Engineer: The target is casein kinase II subunit beta from Parabasalia, possibly just one domain of it: MTQTWVQWFLSTPRGKYFAQIDDEYLHSIYNYYGLRQKVPNFKYALDLIQGPYIPPENRPPLWPEDIDDYGLCLYGLLHARYLLTAEGQKRMFEKFRNKEFPHCPRVFCDGITGLPYGTSDDIGQSDIKIFCPNCNDIYSSKDESYSMMDGAFFGPNWVHLFLQKYPDIIPKDYPKKYIPRIFGMKIAPA

The starting nanobody, numbered sequentially, is: QVQLQESGGGLVQAGGSLRLSCAASGRTFNIYAMGWFRQAPGKEREFVAAILWSSGITYDADSVKGRFAISRDNAKNTVYLQMNSLKPEDTAVYYCAAEDPIYDVDRGRRLIYWGQGTQVTVSS

Co-folded model of the target and the binder:
């Protein structure tokens, strides 16, 4: 067994945009506080994500049939916490700099790389959205790595910390000044 | 889905006051903006006031500036419209609106959720 579950997951289309949670964080039980109540079959999910990848045909018979869903849920909820850490921020900065994320769909933002965003920390509220660091708007994506994944695996908070930590990623005059809208109406300066 | 419930409408004499309330429920804790619109018989729905949810910055239509004040209670997911110095031309159905944080590129705006409306009648 040469591949961890995490390495396997990140190699799949569904895991493409996730940060690799470092091993020390992944194996520290204190980082899972409150998640036992949120993730069905927590102990099986924990064993799955902390261990080697085991193909379905080789799995123990006592494992739940849907263990992959529980493992994804647990990894995702832990991932949202990890993104708030200094190391999580650094890994996301490297992905951003490498232009790995879907871009802002607005033409005047000239293809700036977006950030994966969840509108809520709660499971079942929405899929992953594109947060644009230039226009500060949030967009749906047709990318299956976003539309088929719960936004709670990223959450709303990490992008704000990220922009505070890396303020120079947004060119000061790039591309044109955004005119804010409320209820579709352009807002004039007060 | 976000659901909006208005209250506080009614009949009032010119110069009087009313306070409208609108509570949001459902998947609601990440609202971009809330506001009030109104529609008089035979007229198009018009903007009255709005508040950005996180910052609390407000915007008022010119026709109500100095007379109406929008406010919010984040803990209750509720927006209020204090209406003072009411005029007969303020008579309308008042609609609460909430703006989804997600921008819809095809529509060129965020999705808007509407309440059922509450009648305000200002008698002379």
């Amino acid at each position: 067994m040469t591949q961890t579950w995490v390495q396997w997951f990140l190699s799949t289309p569904r895991g493409k945009y996730f940060a690799q949670i470092d091993d020390e964080y992944l194996h520290s039980i204190y980082n899972y506080y409150g998640l036992r109540q949120k993730v069905p079959n927590f102990k099986y999910a924990l064993d799955l994500i902390q261990g080697p990848y085991i193909p379905p045909e080789n799995r123990p018979p006592l494992w739940p049939e849907d263990i992959d869903d529980y493992g994804l849920c647990l990894y995702g909820l832990l991932h949202a916490r990890y993104l708030l850490t200094a190391e999580g921020q650094k890994r996301m900065f490297e992905k951003f700099r490498n232009k790995e994320f879907p871009h802002c769909p607005r033409v005047f933002c000239d293809g700036i790389t977006g950030l994966p965003y969840g509108t809520s920390d709660d499971i079942g509220q929405s899929d992953i959205k594109i947060f644009c660091p230039n226009c500060n708007d949030i967009y749906s994506s047709k990318d299956e790595s976003y539309s088929m994944m719960d936004g709670a695996f990223f959450g709303p908070n990490w992008v704000h910390l990220f922009l505070q930590k890396y303020p120079d990623i947004i060119p000061k005059d790039y591309p044109k000044k955004y005119i804010p809208r409320i209820f579709g109406m352009k807002i004039a300066p007060a | 889905q976000v659901q909006l419930q208005e209250s506080g409408g009614g009949l009032v004499q010119a110069g009087g006051s009313l306070r409208l309330s609108c509570a949001a429920s459902g998947r609601t804790f990440n609202i971009y903006a809330m506001g009030w619109f109104r529609q008089a018989p035979g007229k198009e729905r018009e903007f009255v006031a709005a508040i950005l949810w996180s910052s609390g910055i407000t915007y008022d239509a010119d026709s109500v500036k100095g007379r109406f004040a929008i406010s919010r209670d984040n803990a209750k997911n509720t927006v209020y419209l204090q209406m003072n110095s009411l005029k007969p031309e303020d008579t309308a159905v008042y609609y609460c609106a909430a703006e989804d944080p997600i921008y819809d590129v095809d529509r060129g705006r965020r999705l808007i959720y509407w309440g059922q409306g509450t009648q305000v009648t200002v008698s002379s």

Analyst: Every structure and binding outcome here is a prediction, and nothing is measured.

Engineer: Does binding rise after Tyr59Met, Ala98Thr, Glu99Ile and Ile102Tyr?

Analyst: No, predicted binding falls sharply. In the starting binder, Tyr59 rests against target Ile182 and Ile187, Ala98 grazes target Phe183, and Glu99 hydrogen-bonds to the Phe183 backbone. Binder Ile102 lies against target Lys129, Ile138 and Tyr139. The mutant has no reliable placement, and no single change can be blamed.

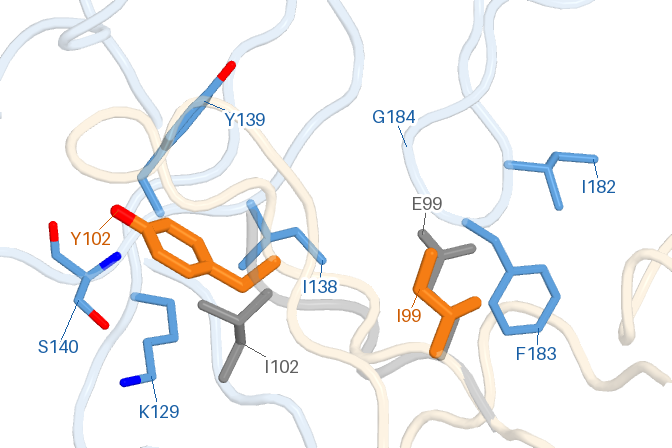
Ile102Tyr and Glu99Ile overlaid on the earlier pose near target Ile138, Tyr139 and Phe183, with old side chains gray, new ones orange and target residues blue. The close-ups each come from a single predicted structure, whose polar contacts are dashed; the discussion ignores those that don't recur across predictions.

Engineer: How do Tyr59Asp and Val105Arg compare with the current lead?

Analyst: They probably underperform it, and the binding mode becomes uncertain. Binder Tyr59 covers two target isoleucines, while Val105 in CDR3 contacts target Pro105 and Tyr139. Both changes bring charge to largely nonpolar contacts, a plausible cost.

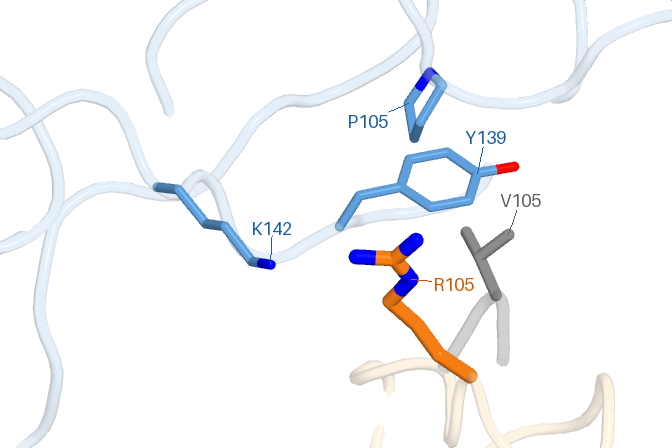
Val105Arg overlaid on the earlier pose near target Pro105, Tyr139 and Lys142.

Engineer: If we swap in Ser54Arg, does the binder hold on any differently?

Analyst: Not really; predicted binding is about the same. Neither side chain makes a consistent target contact from this CDR2 position, so the starting design remains the lead.

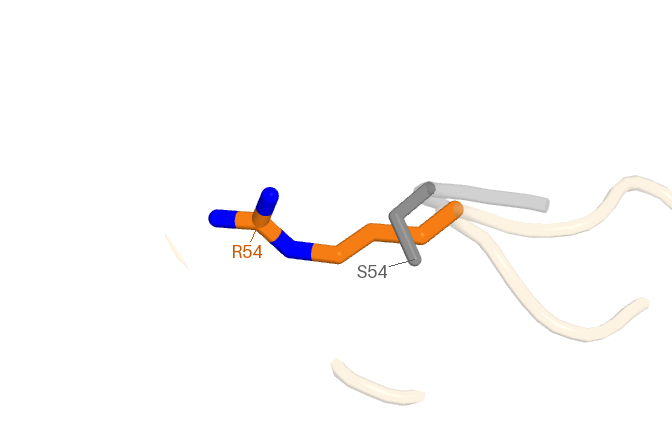
Ser54Arg, with no target residue close enough to draw.

Engineer: Does binding get worse or better with Ile102Val?

Analyst: Better, most likely, and this becomes the current lead. Valine is one carbon smaller but meets the same target residues, Lys129, Ile138 and Tyr139, so the contacts don't explain the gain.

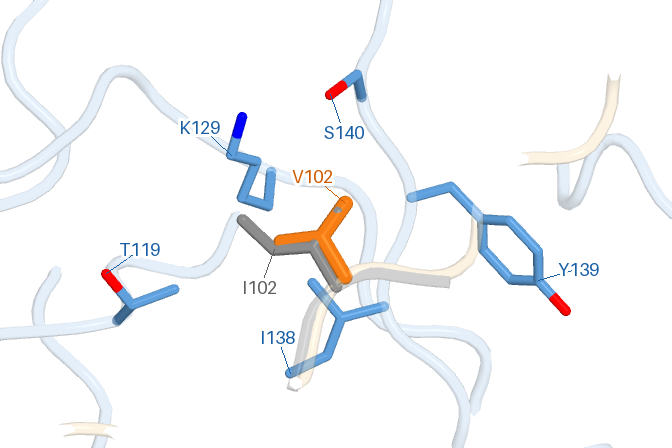
Ile102Val beside target Lys129, Ile138 and Tyr139.

Engineer: Is Arg110Leu something I'd regret ordering?

Analyst: Probably; predicted binding gets much worse. Arg110 in the binder's CDR3 forms a salt bridge with target Asp137. Leucine cannot pair with that charge, and the mutant has no dependable pose, suggesting that the bridge anchors the loop.

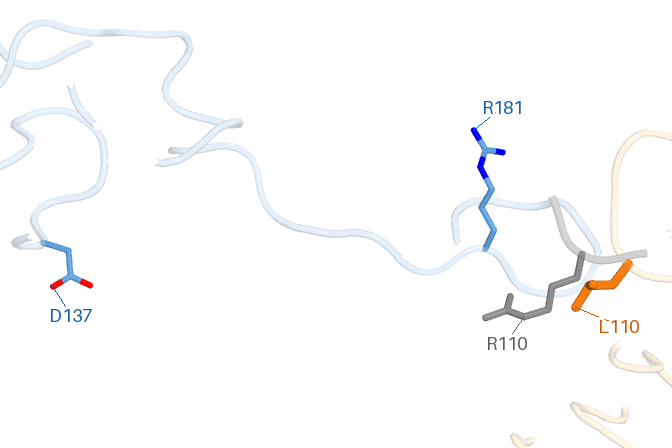
Arg110Leu near target Asp137 and Arg181.

Engineer: Does binding rise after Tyr32Phe?

Analyst: No, it is predicted to stay flat. Either ring at this CDR1 position only brushes target Arg181, so the hydroxyl seems to add little. The lead keeps tyrosine.

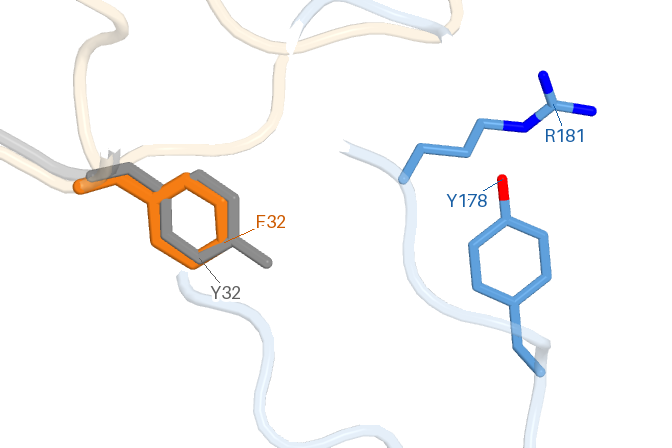
Tyr32Phe near target Tyr178 and Arg181.

Engineer: Evaluate Ala50Thr, Ala97Tyr, Glu99Pro and Pro101Ser against the current lead.

Analyst: They probably underperform it badly, with no settled pose. Binder Ala50, Ala97 and Glu99 all touch target Phe183, while Pro101 skims target Ile138. Enlarging the alanines may crowd the Phe183 ring, and proline cannot reproduce glutamate's hydrogen bond, but these effects are entangled.

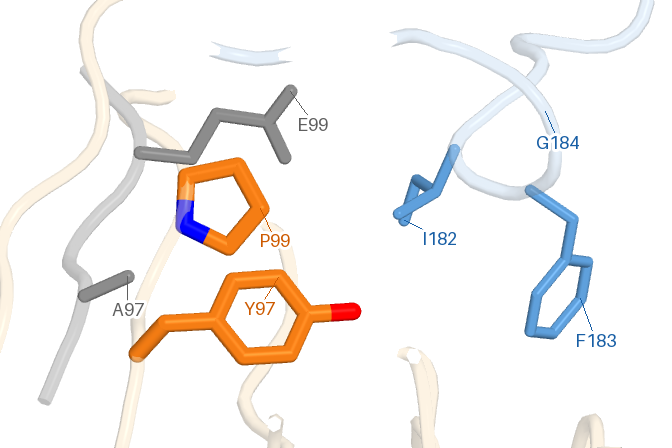
Glu99Pro and Ala97Tyr near target Ile182, Phe183 and Gly184.

Engineer: With Met34Phe, Ala98Lys, Glu99Ala and Ile112Met, does the binder hold on differently?

Analyst: Yes, it is predicted to lose much of its hold. All four original residues border target Phe183: Met34 and Ala98 lightly, Ile112 through packing, and Glu99 through packing and its hydrogen bond. No clear pose emerges. Losing Glu99 is a recurring suspect, though never an isolated one.

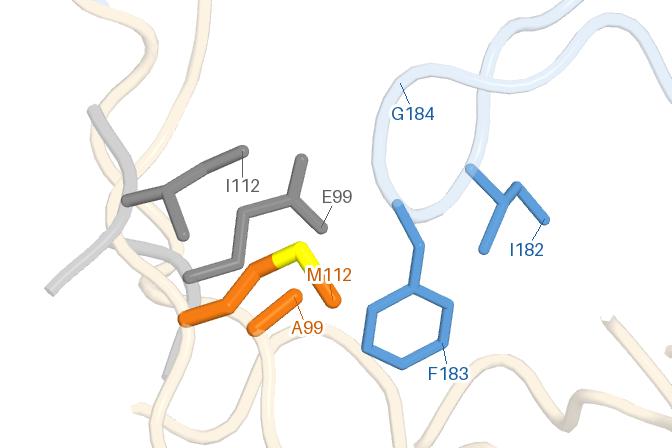
Glu99Ala and Ile112Met near target Ile182, Phe183 and Gly184.

Engineer: Is binding worse or better with Asn30Tyr, Tyr32Phe, Gly35Ser and Arg110Thr?

Analyst: Much worse, most likely, and the placement is unreliable. In the lead, Asn30 hydrogen-bonds to the backbone of target Thr119, Gly35 sits near target Phe183, and Arg110 pairs with target Asp137. Tyr32Phe is neutral alone, whereas replacing Arg110 alone is very costly, so losing the salt bridge could be enough.

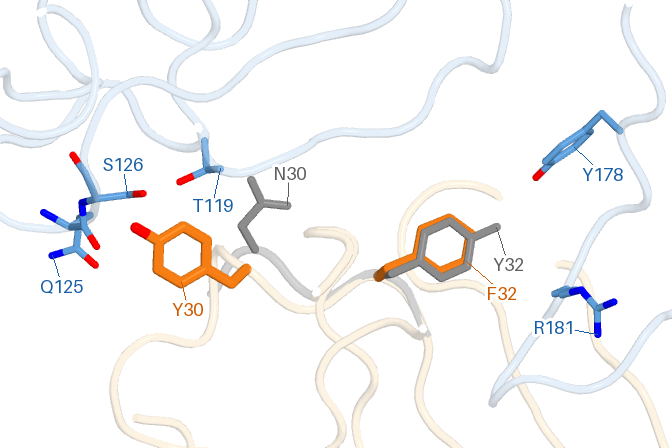
Tyr32Phe and Asn30Tyr overlaid on the earlier pose near target Thr119, Gln125 and Arg181.

Engineer: Would I regret ordering Asn30Leu with Tyr103Phe?

Analyst: Probably; predicted binding gets worse. Binder Leu30 loses the hydrogen bond to target Thr119 and hardly reaches it. Phe103 loses the hydroxyl's bond to target Arg106, but keeps its packing and its backbone bond to target Ile138. A new contact between binder Phe29 and target Gln125 apparently doesn't compensate.

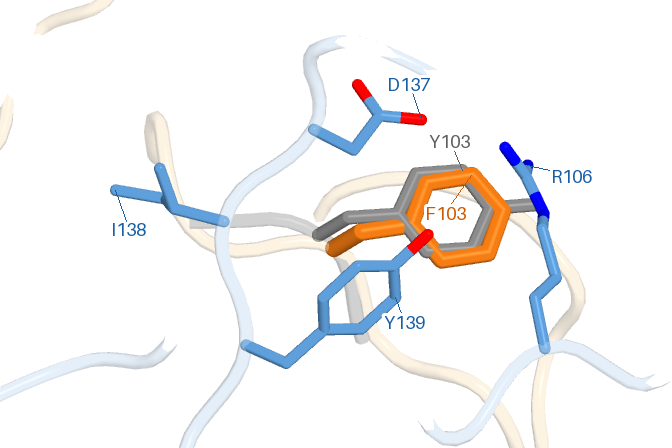
Tyr103Phe beside target Arg106, Asp137, Ile138 and Tyr139.

Engineer: Does binding rise after Pro101Leu and Tyr103Phe?

Analyst: Yes, it is predicted to rise, and both changes enter the lead. Where proline only grazes target Ile138, binder Leu101 nestles against both Ile138 and Thr119. Binder Asn30 also gains a hydrogen bond to Thr119. Phe103 again gives up the bond to target Arg106, so leucine's extra packing is the likelier benefit, and Asn30Leu the likelier problem in the previous mutant.

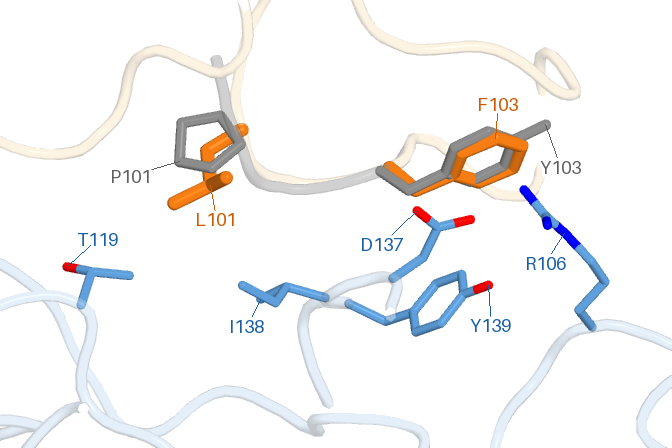
Tyr103Phe and Pro101Leu near target Arg106, Thr119, Ile138 and Tyr139.

Engineer: How do Asn30Asp, Ser54Arg, Val102Ile and Leu111Pro compare with the current lead?

Analyst: They probably outperform it, and all four carry forward. Binder Asp30 keeps the hydrogen bond to target Thr119. Arg54 now lies against target Pro156 and hydrogen-bonds to target Asn157. The restored Ile102 has the same partners as valine, and position 111 makes no consistent contact either way. Arg54's new reach may help, but Ser54Arg alone is neutral in the starting design, so the credit stays with the combination.

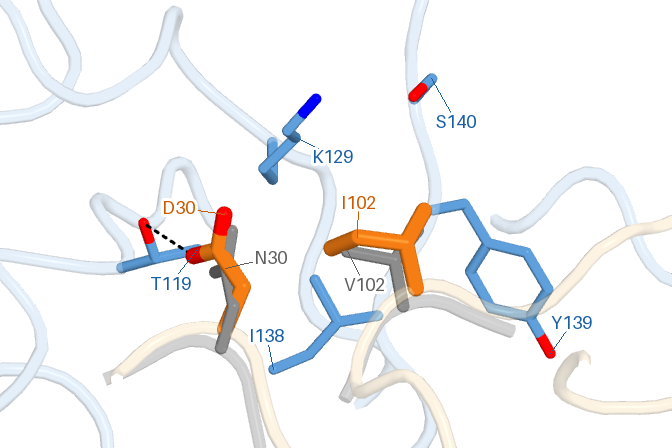
Val102Ile and Asn30Asp near target Thr119, Lys129, Ile138 and Tyr139.

Engineer: If we swap in Ala33Asp, does the hold change?

Analyst: Yes, the modelled hold weakens greatly. Ala33 in CDR1 fits against target Ile182 and Phe183, whereas aspartate scarcely touches them. Binder Asp30 and Leu101 also lose target Thr119, and Ala50 loses Ile182. A larger, charged side chain beside this hydrophobic pair probably unseats its neighbours too.

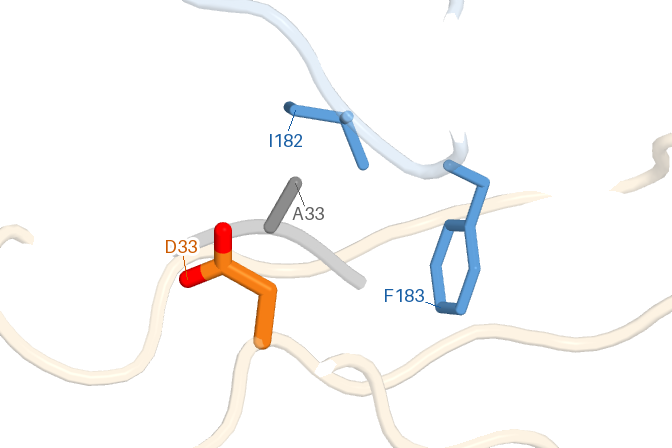
Ala33Asp beside target Ile182 and Phe183.

Engineer: Does binding get worse or better with Gly35Tyr and Leu52Phe?

Analyst: Far worse, most likely. Binder Gly35 borders target Phe183, but tyrosine there only brushes target Ile182. Leu52 rests on Ile182, while phenylalanine finds no stable contact. The binder shifts, with Ala33 losing both target residues and Ala50 losing Ile182, which suggests too much bulk for the space.

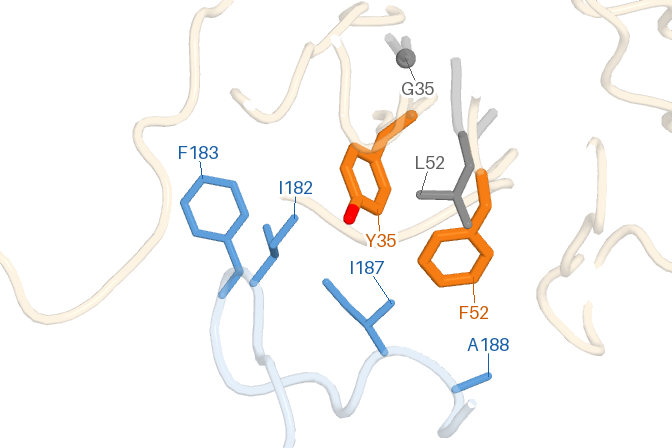
Leu52Phe and Gly35Tyr near target Ile182, Phe183 and Ile187.

Engineer: Are Ala98Tyr and Glu99Val changes I'd regret ordering?

Analyst: Probably; predicted binding drops steeply. Binder Val99 still touches target Phe183 but cannot hydrogen-bond to its backbone, and Tyr98 loses alanine's faint contact. Binder Ala33 and Ala50 lose packing as well, despite a new bond from Arg54 to target Tyr117. Nonpolar contact alone may be insufficient at 99, though Tyr98 could also be responsible.

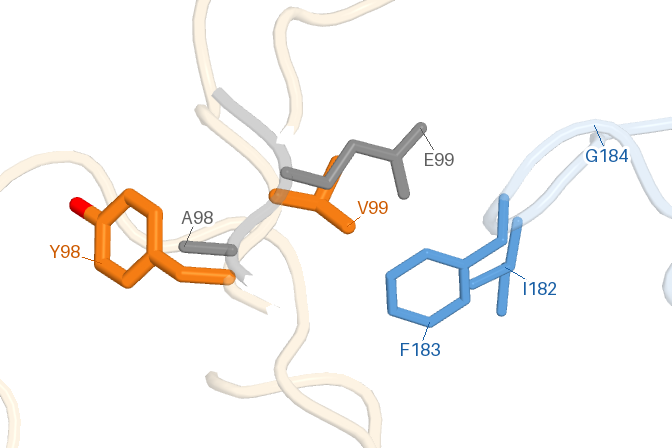
Glu99Val and Ala98Tyr near target Ile182, Phe183 and Gly184.

Engineer: Does binding rise after Tyr59Lys and Ile102Val?

Analyst: No, it is predicted to fall. Binder Lys59 touches target Met185 in place of tyrosine's Ile182 and Ile187. Leu52 picks up Ile187, but Arg54 loses its bond to target Asn157. Val102 keeps its usual contacts and helps in the starting design, so the missing aromatic ring is the likelier cause.

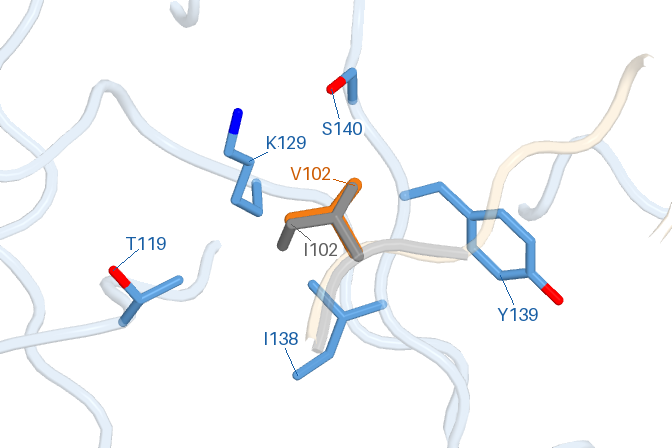
Ile102Val beside target Lys129, Ile138 and Tyr139.

Engineer: Evaluate Phe29Gln, Ala50His, Ala98Met and Ile112Trp against the current lead.

Analyst: They probably underperform it by a wide margin. Binder Gln29 trades packing on target Ser120 for a hydrogen bond to the backbone of target Gln125. His50 and Met98 keep the old contacts, and Trp112 reaches target Gly184 as well as Phe183. Yet the pose moves, parting binder Ala33 from target Ile182 and breaking Arg54's bond to target Asn157. Three larger side chains around Phe183 may overfill the site.

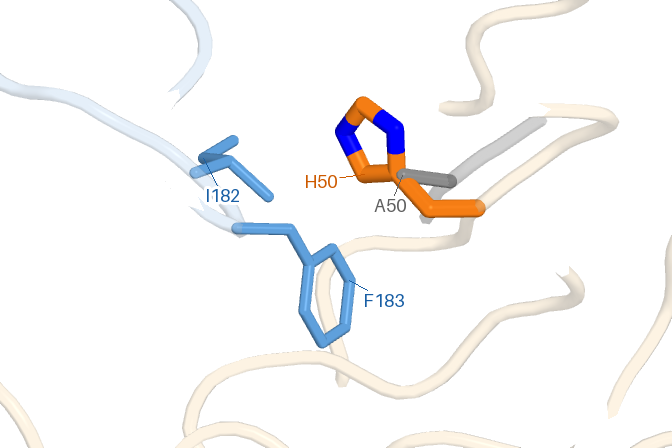
Ala50His beside target Ile182 and Phe183.

Engineer: If we swap in Phe103Tyr, does the binder hold on differently?

Analyst: Not really; predicted binding is much as before, and the lead stands. Tyrosine regains the hydrogen bond to target Arg106 and keeps the ring packing and backbone bond, while binder Arg54 loses target Pro156 and Asn157. Either ring appears acceptable.

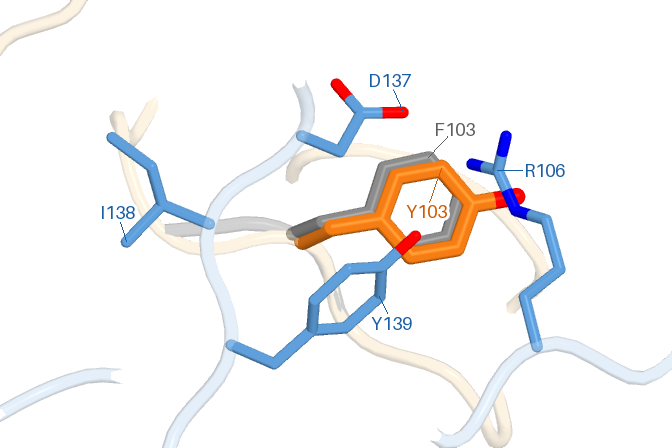
Phe103Tyr beside target Arg106, Asp137, Ile138 and Tyr139.

Engineer: Which design is best overall?

Analyst: The one carrying Asn30Asp, Ser54Arg, Pro101Leu, Tyr103Phe and Leu111Pro. It has a confidently modelled interface and is predicted to bind far better than the start: QVQLQESGGGLVQAGGSLRLSCAASGRTFDIYAMGWFRQAPGKEREFVAAILWRSGITYDADSVKGRFAISRDNAKNTVYLQMNSLKPEDTAVYYCAAEDLIFDVDRGRRPIYWGQGTQVTVSS

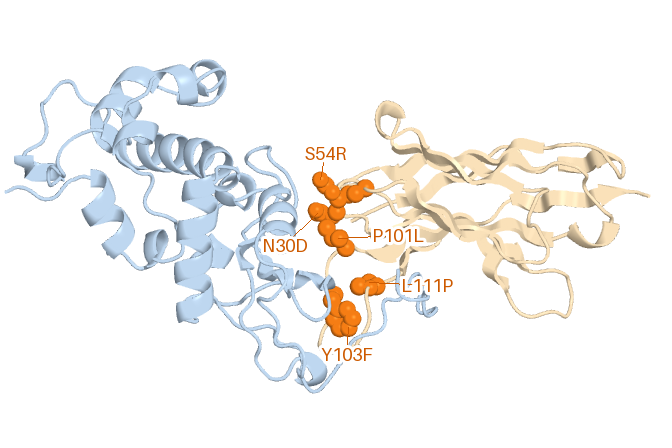
The whole final complex, with the target pale blue, the binder pale orange and side chains that differ from the start as orange spheres.

Engineer: What does this target want from a binder?

Analyst: The predictions favor a close-fitting pocket for the target's Ile182 and Phe183 loop. In the binder, that means small residues at 33, 35, 50, 97 and 98, with Phe37, Leu52, Tyr59 and Ile112 supplying hydrophobic walls, Phe47 covering target Met185, and Glu99 bonding to the Phe183 backbone. Much of this rests on combined changes, so individual requirements are less certain.

Along the target strand from Asp137 to Tyr139, they favor binder Arg110 for the salt bridge, leucine at 101, isoleucine or valine at 102, an aromatic ring at 103 and valine at 105. At the edges, binder Asn30 or Asp30 suits target Thr119, while Arg54's contacts come and go.

The predictions argue against charge at binder position 33, extra bulk around target Phe183, and giving up binder Arg110, Glu99 or Tyr59.